The target is a type II toxin-antitoxin system mRNA interferase toxin of the RelE/StbE family, from Roseateles.

Target sequence: MAIRWTRGALRNLQDLLAYIAADNPGRAVTFARELKDKIECLDEFPGLGHAGRMPGTRELVLHANYRVIYRTHAGTVQVLRIQHNAMRPR

Starting binder sequence: VRVVRFEAGGDTYILVPGPDPNDAALFRMRPDDDPDLAEVREATVLSVRREDGELVVDFRDGDEIVRARIPLDRLR

Predicted structure:
């Protein structure tokens, strides 16, 4: 199953990496690769995450503090957002 | 140390510099037929250096070796 990223997810990625790199450049590199490797698993295992809060979405947890919101649509995995888990929806 | 977005060969790239300039991560973002979607793949950084007000990045994307020059004023 092919993996595609929305413009919003790409902005999330860029902003998050810039934030981490400001204090810890080595961590920004390792985080970027860990995130990429985890998301790439979704091509074979699109059900790897758990059901998301929004209907039709799933969430893949990375490192307890971050999650990837995605959906399967038209035979592709679409990465919608990357969020820090400390953000408070409630 | 900054995350850098640049264009090369019609593709968009994000460079994530490491503690060593040559230990960086580089991702190619290629738009889909839907312009709101993109494919992301990793490319291999060969070197990163500063030259004459530019960041010069040499990298391998598949079988191609590419050099990109990014004006440093776009980073600040």
């Amino acid at each position: 199953m092919a993996i595609r990223w929305t413009r919003g997810a790409l902005r999330n990625l860029q902003d998050l990496l810039a934030y981490i790199a400001a204090d810890n450049p080595g961590r920004a590199v390792t985080f970027a690769r860990e995130l990429k490797d985890k998301i790439e698993c979704l091509d074979e295992f699109p059900g790897l995450g758990h059901a998301g809060r929004m209907p039709g979405t799933r969430e893949l947890v990375l490192h307890a503090n971050y999650r990837v919101i995605y959906r399967t649509h038209a035979g592709t995995v679409q990465v919608l957002r990357i969020q820090h888990n400390a953000m408070r929806p409630r | 140390v900054r995350v850098v977005r640049f264009e090369a060969g019609g593709d968009t790239y994000i460079l994530v510099p490491g503690p060593d300039p040559n230990d960086a991560a580089l991702f190619r973002m290629r738009p889909d037929d839907d312009p709101d979607l993109a494919e992301v793949r990793e490319a291999t950084v060969l070197s990163v250096r500063r030259e004459d007000g530019e960041l010069v990045v040499d990298f391998r994307d598949g079988d191609e070796i590419v050099r990109a020059r990014i004006p440093l004023d776009r980073l600040r």

All structures and binding changes here are computed rather than measured, with each variant judged by its predicted interface.

The first design, V1I+L37E, has lower predicted affinity than the starting binder. Binder Leu37 lies against target Arg4, Thr6 and Gln78; glutamate hydrogen-bonds to Gln78 but loses Thr6. Ile1 also gives up valine's contact with target Pro25. Either loss could matter, and the starting binder remains the parent sequence.

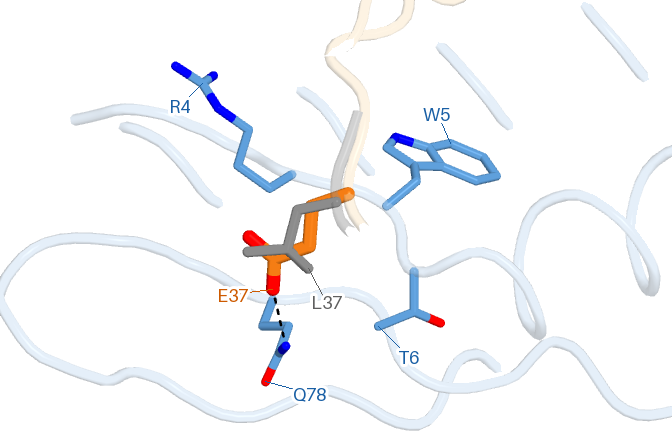
L37E is shown with target Arg4, Trp5, Thr6 and Gln78, with the old side chain gray, the new one orange and target residues blue. In every panel, a dashed line is a polar contact in that particular model; the text follows the consensus of the predictions, so the two can differ.

A24V+A38R ranks about level with the parent sequence and is not kept. Both positions retain their backbone hydrogen bonds, 24 to target Arg33 and 38 to target Trp5. The new arginine reaches target Arg7 and Leu10, but repulsion from Arg7 may offset the added packing.

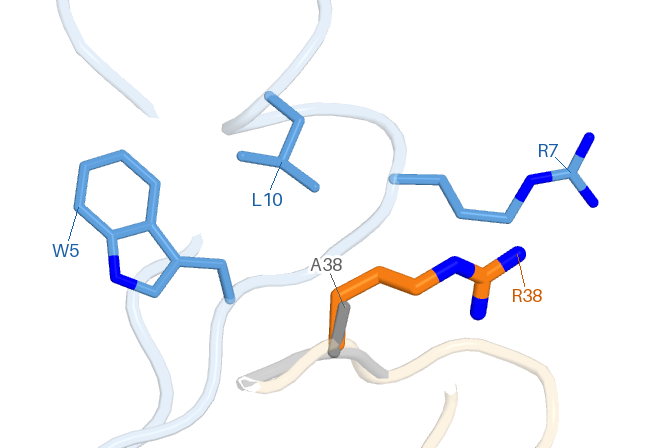
A38R is shown with target Trp5, Arg7 and Leu10.

With V1I+D23A, predicted affinity is essentially unchanged, so neither mutation is retained. Binder Asp23 only grazes target Val29 and Arg33, leaving alanine little to lose. Ile1 again lets go of target Pro25, now without evident cost, which points to L37E as the likelier liability earlier.

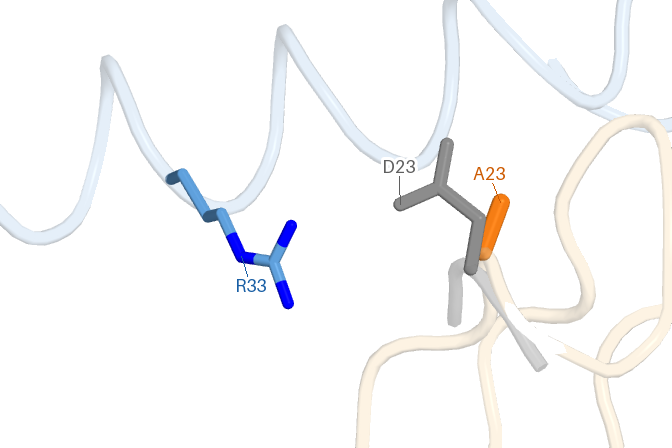
D23A is shown with target Arg33.

R2N+P17L+M29I is predicted to stabilize the complex and becomes the parent sequence. Binder Asn2 meets target Ala21 and Pro25, where arginine had no steady partner. Ile29 takes over methionine's contact with target Leu10, and Leu17, like the proline before it, stays at the margin. Binder Pro19 and Asp23 also settle against target Pro25 and Val29, respectively, though binder Asp36 loses its salt bridge to target Arg7. Closer packing on the helical surface may explain the gain, but no single mutation can be credited.

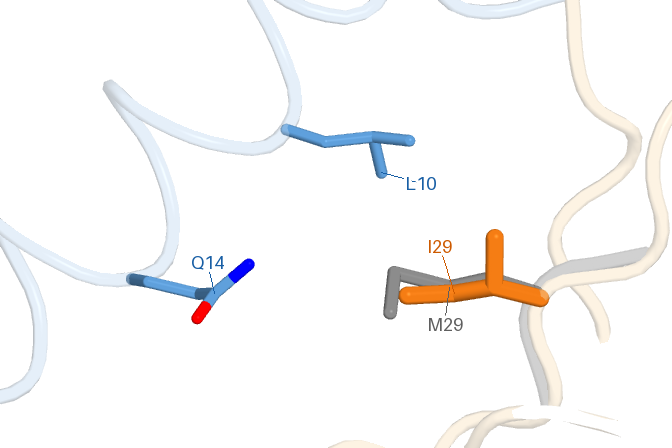
M29I is shown with target Leu10 and Gln14.

P19N+L37M leaves the ranking about the same and is set aside. Binder Asn19 sits more loosely than proline against target Pro25 and Gly26. Methionine, another flexible hydrophobic residue, preserves leucine's contacts with target Arg4, Thr6 and Gln78.

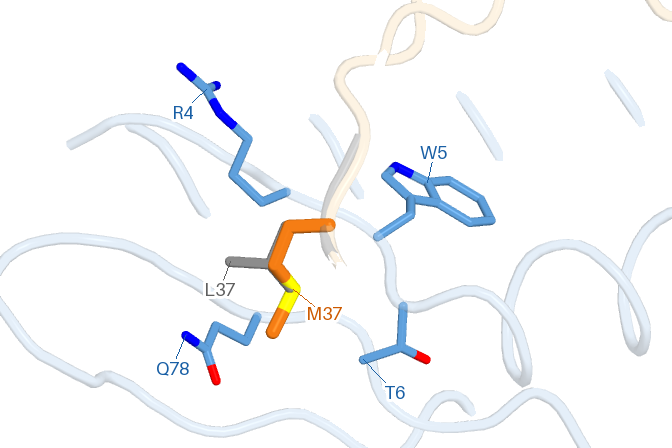
L37M is shown with target Arg4, Trp5, Thr6 and Gln78.

Predicted affinity falls with F27K+E42H, and the design is dropped. Binder Phe27, in the third strand, rests on target Ala32 and Lys36. Lysine hydrogen-bonds to the backbone of Ala32 but loses Lys36, while binder His42 packs on Lys36 and forfeits glutamate's salt bridge to target Arg33. Both the ring and the charge pair may be missed.

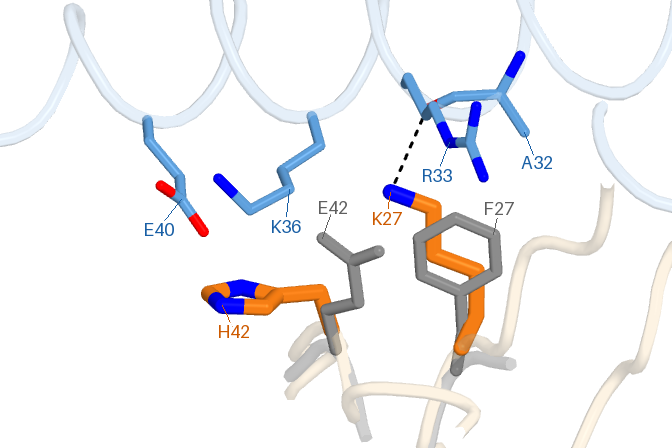
F27K+E42H is shown with target Ala32, Arg33, Lys36 and Glu40.

D23V+A25Y ranks higher and is carried forward as the parent sequence. Binder Val23 offers target Val29 a nonpolar partner in place of a charged one. At position 25 in the third strand, alanine reached only target Arg33, whereas tyrosine spans Ala32, Arg33 and Lys36. A flat ring suits the long aliphatic stems of arginine and lysine. Binder Phe27 now also reaches target Leu13 and Leu17, and binder Val16 meets that same leucine at 17. This broader hydrophobic patch plausibly outweighs the lost backbone hydrogen bond from binder Ala24 to target Arg33.

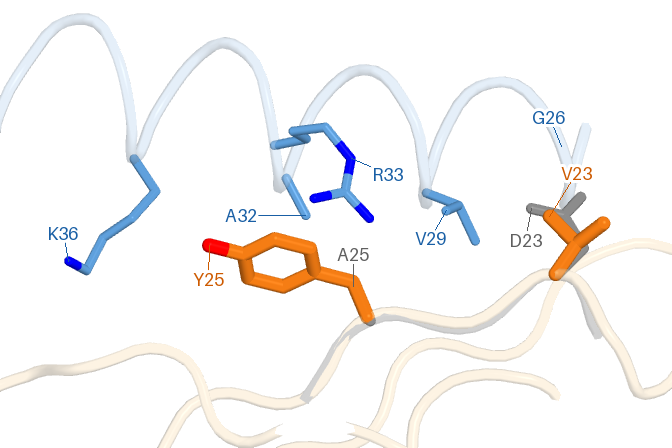
D23V+A25Y is shown with target Gly26, Val29, Ala32, Arg33 and Lys36.

L37Y+R41E makes no appreciable difference to predicted affinity and is not adopted. Binder Tyr37 keeps leucine's partners and adds a hydrogen bond to target Gln78, but binder Asp32 and Glu39 stop packing on target Arg4. Position 41 only brushes target Lys36 with either charge.

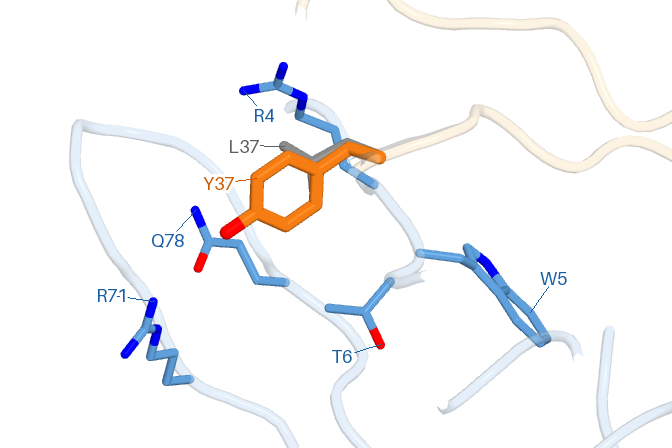
L37Y is shown with target Arg4, Trp5, Thr6, Arg71 and Gln78.

P31Y+P35E ranks alongside the parent sequence, which stays in place. Unlike proline, binder Tyr31 contacts target Arg7 and Leu10 and hydrogen-bonds to the arginine. Position 35 keeps its backbone hydrogen bond to Arg7. The contacts do not explain why the additions bring no gain.

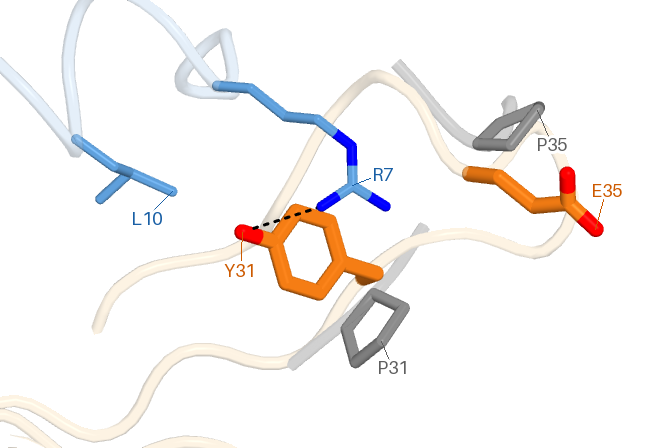
P31Y+P35E is shown with target Arg7 and Leu10.

L17F+P19W+F27N is predicted to destabilize the complex severely and is discarded. Binder Phe27 had bridged target Leu13, Leu17, Ala32 and Lys36; the small, polar asparagine scarcely reaches Leu13. Binder Trp19 loses proline's hold on target Pro25 and Gly26, while Phe17 remains peripheral. Removing the central ring is a likely cause, although it is not tested alone.

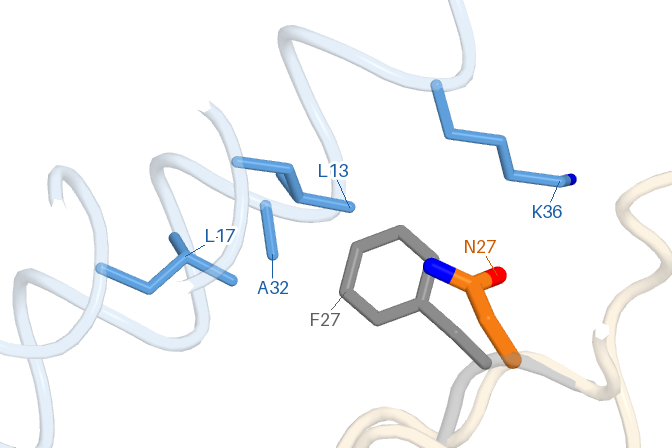
F27N is shown with target Leu13, Leu17, Ala32 and Lys36.

For I14L+R41E, predicted affinity holds steady, and the parent sequence is retained. Binder Leu14 fits more closely than isoleucine against target Leu13 and Gln14. Binder Glu41 forms a salt bridge with target Lys36 this time, but also approaches target Glu40, so attraction and repulsion may cancel.

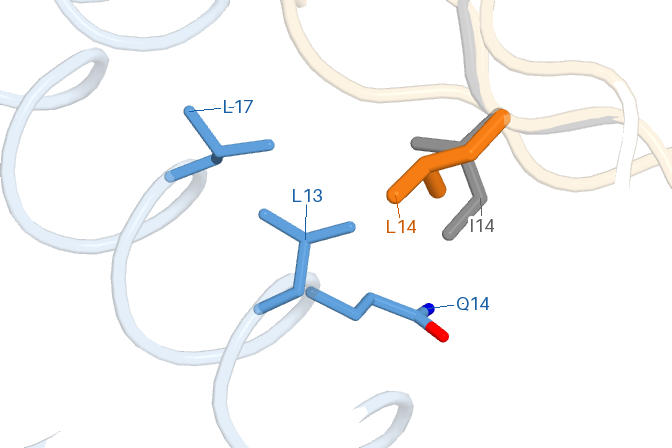
I14L is shown with target Leu13, Gln14 and Leu17.

Y25V+D33E ranks lower and is rejected. Binder Val25 keeps target Arg33 but cannot reach Ala32 or Lys36, and binder Val16 and Phe27 both lose target Leu17. Binder position 33 has no steady target contact with either acid. The result therefore suggests that tyrosine helps both directly and by seating its neighbors.

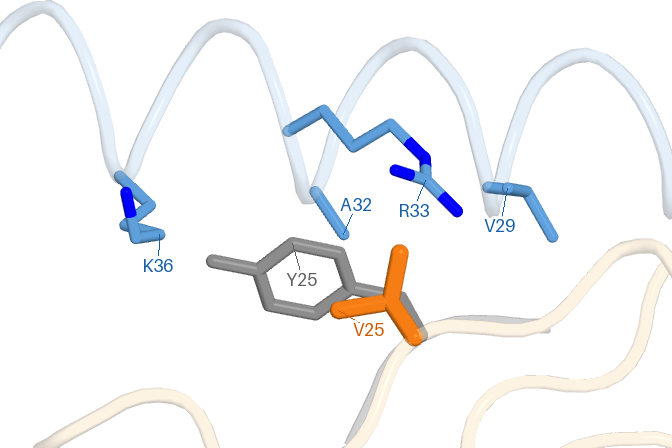
Y25V is shown with target Val29, Ala32, Arg33 and Lys36.

R5Q+D32E is neutral for predicted affinity and goes no further. Binder Gln5 hydrogen-bonds to target Gln14, where arginine had packed. Binder Glu32 preserves aspartate's salt bridge to target Arg4, so either acid appears to serve in this loop.

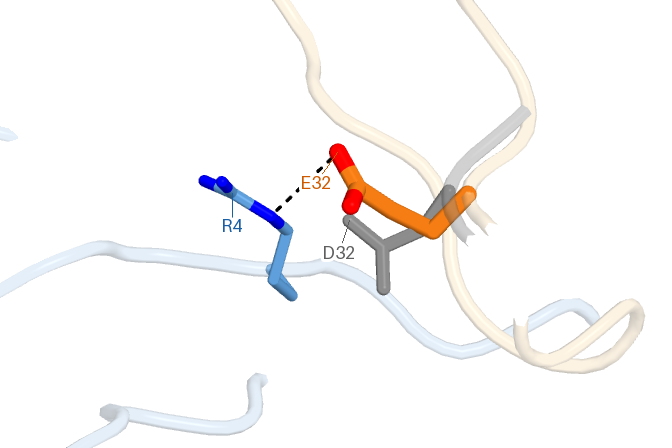
D32E is shown with target Arg4.

Predicted affinity drops sharply with N2F+V16W, which is not kept. Binder Phe2 loses asparagine's contact with target Pro25. In the second strand, Val16 fits among target Leu17, Ala28 and Val29, whereas tryptophan keeps Leu17 but trades the others for Ala32. Binder Val3, Pro19 and Phe27 also lose contacts, as if the bulky ring were prying the surfaces apart.

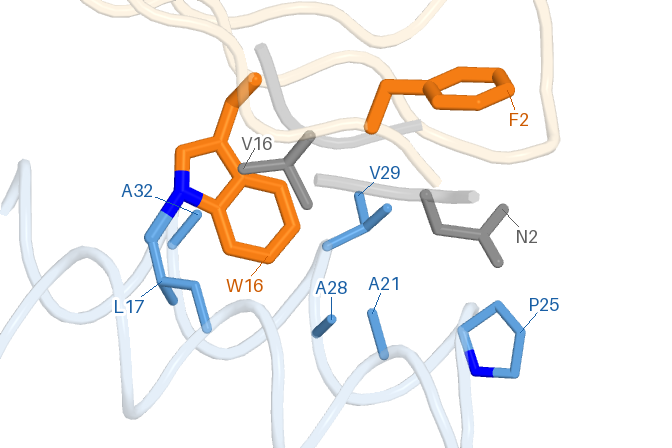
N2F+V16W is shown with target Leu17, Ala21, Pro25, Ala28, Val29 and Ala32.

L17P+V23D+I29M, which restores the starting residues at these positions, ranks below the parent sequence and is dropped. Binder Asp23 loosens the packing on target Val29, while Met29 still meets target Leu10 and Pro17 stays marginal. Proline may also suit a strand poorly, since it lacks a backbone NH. The replaced residues appear useful as a group, but their shares are unresolved.

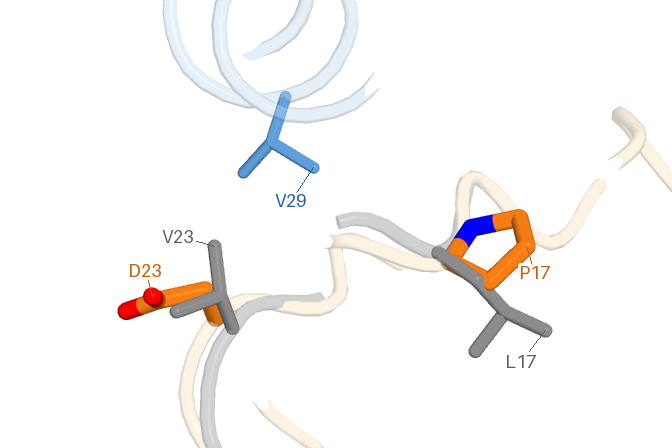
L17P+V23D is shown with target Val29.

L17V+F27E+R41Y ranks far lower and is discarded. Binder Glu27 makes only glancing contact with target Leu13 and Lys36, and binder Val16 loses target Leu17. Positions 17 and 41 had little contact to give up. Lysine, asparagine and glutamate at 27 have now each accompanied a decline, consistent with a need for a large hydrophobic group.

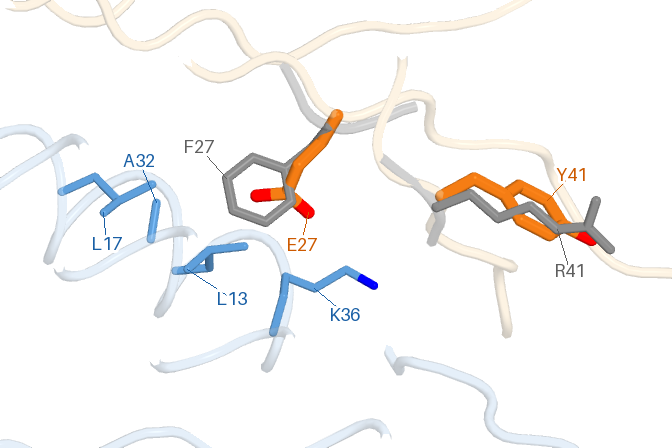
F27E+R41Y is shown with target Leu13, Leu17, Ala32 and Lys36.

With I14S+G18V+Y25Q, predicted affinity is much lower, and the parent sequence stands. The model cannot place this binder reliably, so its new contacts cannot be read. The mutations remove the tyrosine ring from target Ala32, Arg33 and Lys36, make a binder strand residue polar, and replace a flexible loop glycine. Damage to either the interface or the fold is possible.

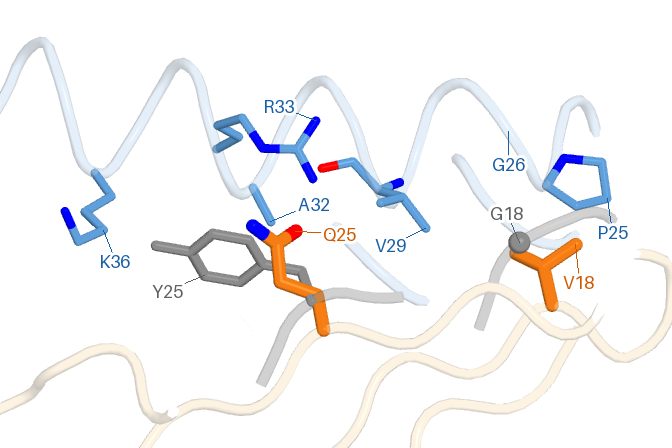
G18V+Y25Q is shown with target Pro25, Gly26, Val29, Ala32, Arg33 and Lys36.

P19Q+E42D is predicted to destabilize the complex and is not adopted. Binder Gln19 slackens the contact with target Pro25 and Gly26, and the shorter Asp42 loses the salt bridge to target Arg33. A similar slackening with P19N was tolerated, making the lost salt bridge the stronger suspect.

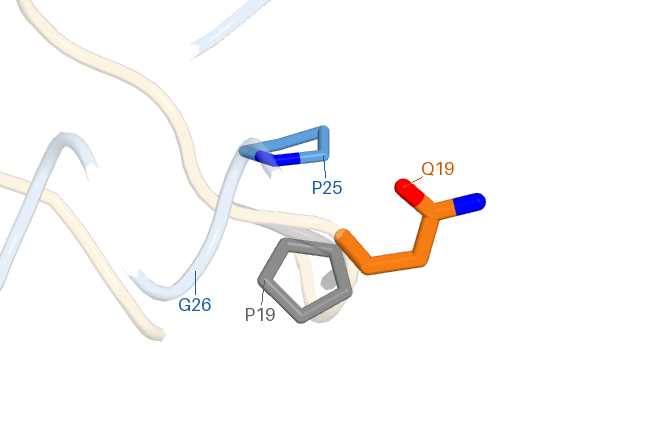
P19Q is shown with target Pro25 and Gly26.

E39V+R41A has much the same predicted affinity as the parent sequence and does not replace it. Binder Val39 packs on target Arg4 as glutamate did, and Ala41, like arginine, only skims target Lys36. Neither charge seems essential.

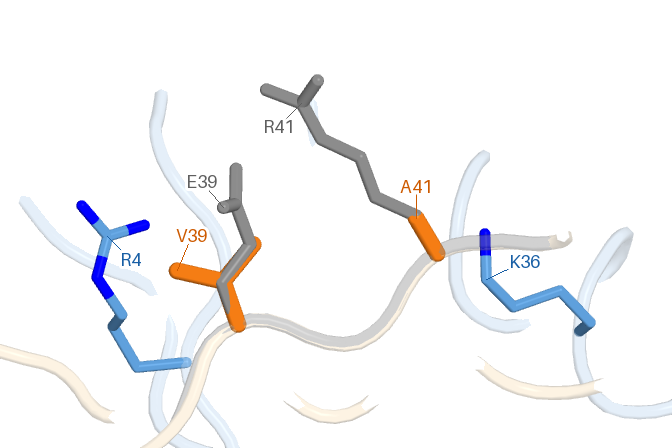
E39V+R41A is shown with target Arg4 and Lys36.

The best design overall carries R2N+P17L+D23V+A25Y+M29I. It ranks far above the starting binder, and its predicted interface is confident.

Final binder sequence: VNVVRFEAGGDTYILVLGPDPNVAYLFRIRPDDDPDLAEVREATVLSVRREDGELVVDFRDGDEIVRARIPLDRLR

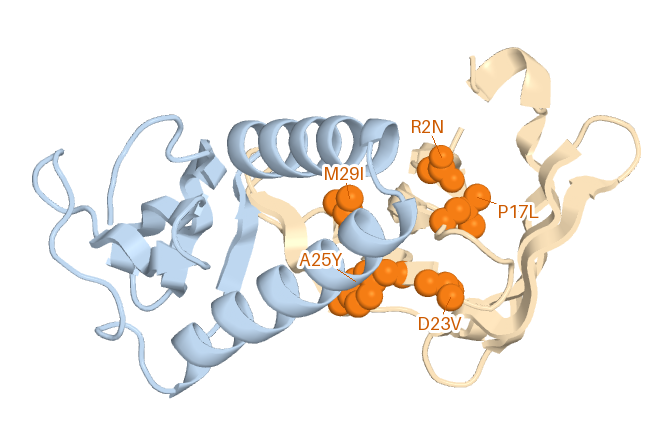
The final complex is shown with the target pale blue, the binder pale orange and the side chains that differ from the start as orange spheres.

Against this target, the predictions favor a closely fitted hydrophobic sheet laid across the helical surface. Its center is a pair of binder aromatics: Phe27 over target Leu13, Leu17, Ala32 and Lys36, and Tyr25 over target Ala32, Arg33 and Lys36. Compact nonpolar residues surround them, with binder Val16 against target Leu17, Ala28 and Val29, binder Val23 against target Val29, and binder Ile29 against target Leu10.

At the edges, the favored designs keep binder Glu42 paired with target Arg33, an acid at binder position 32 for target Arg4, and the backbone pairing of binder position 38 with target Trp5. Binder position 37 accepts leucine, methionine or tyrosine, while 39 and 41 appear permissive. The predictions argue against polar or charged residues at 27, smaller ones at 25, a bulky ring at 16, glutamate at 37 and losing the salt bridge at 42, although each was tested only alongside other mutations. Extra hydrogen bonds or charge pairs at the rim bring no clear predicted gain.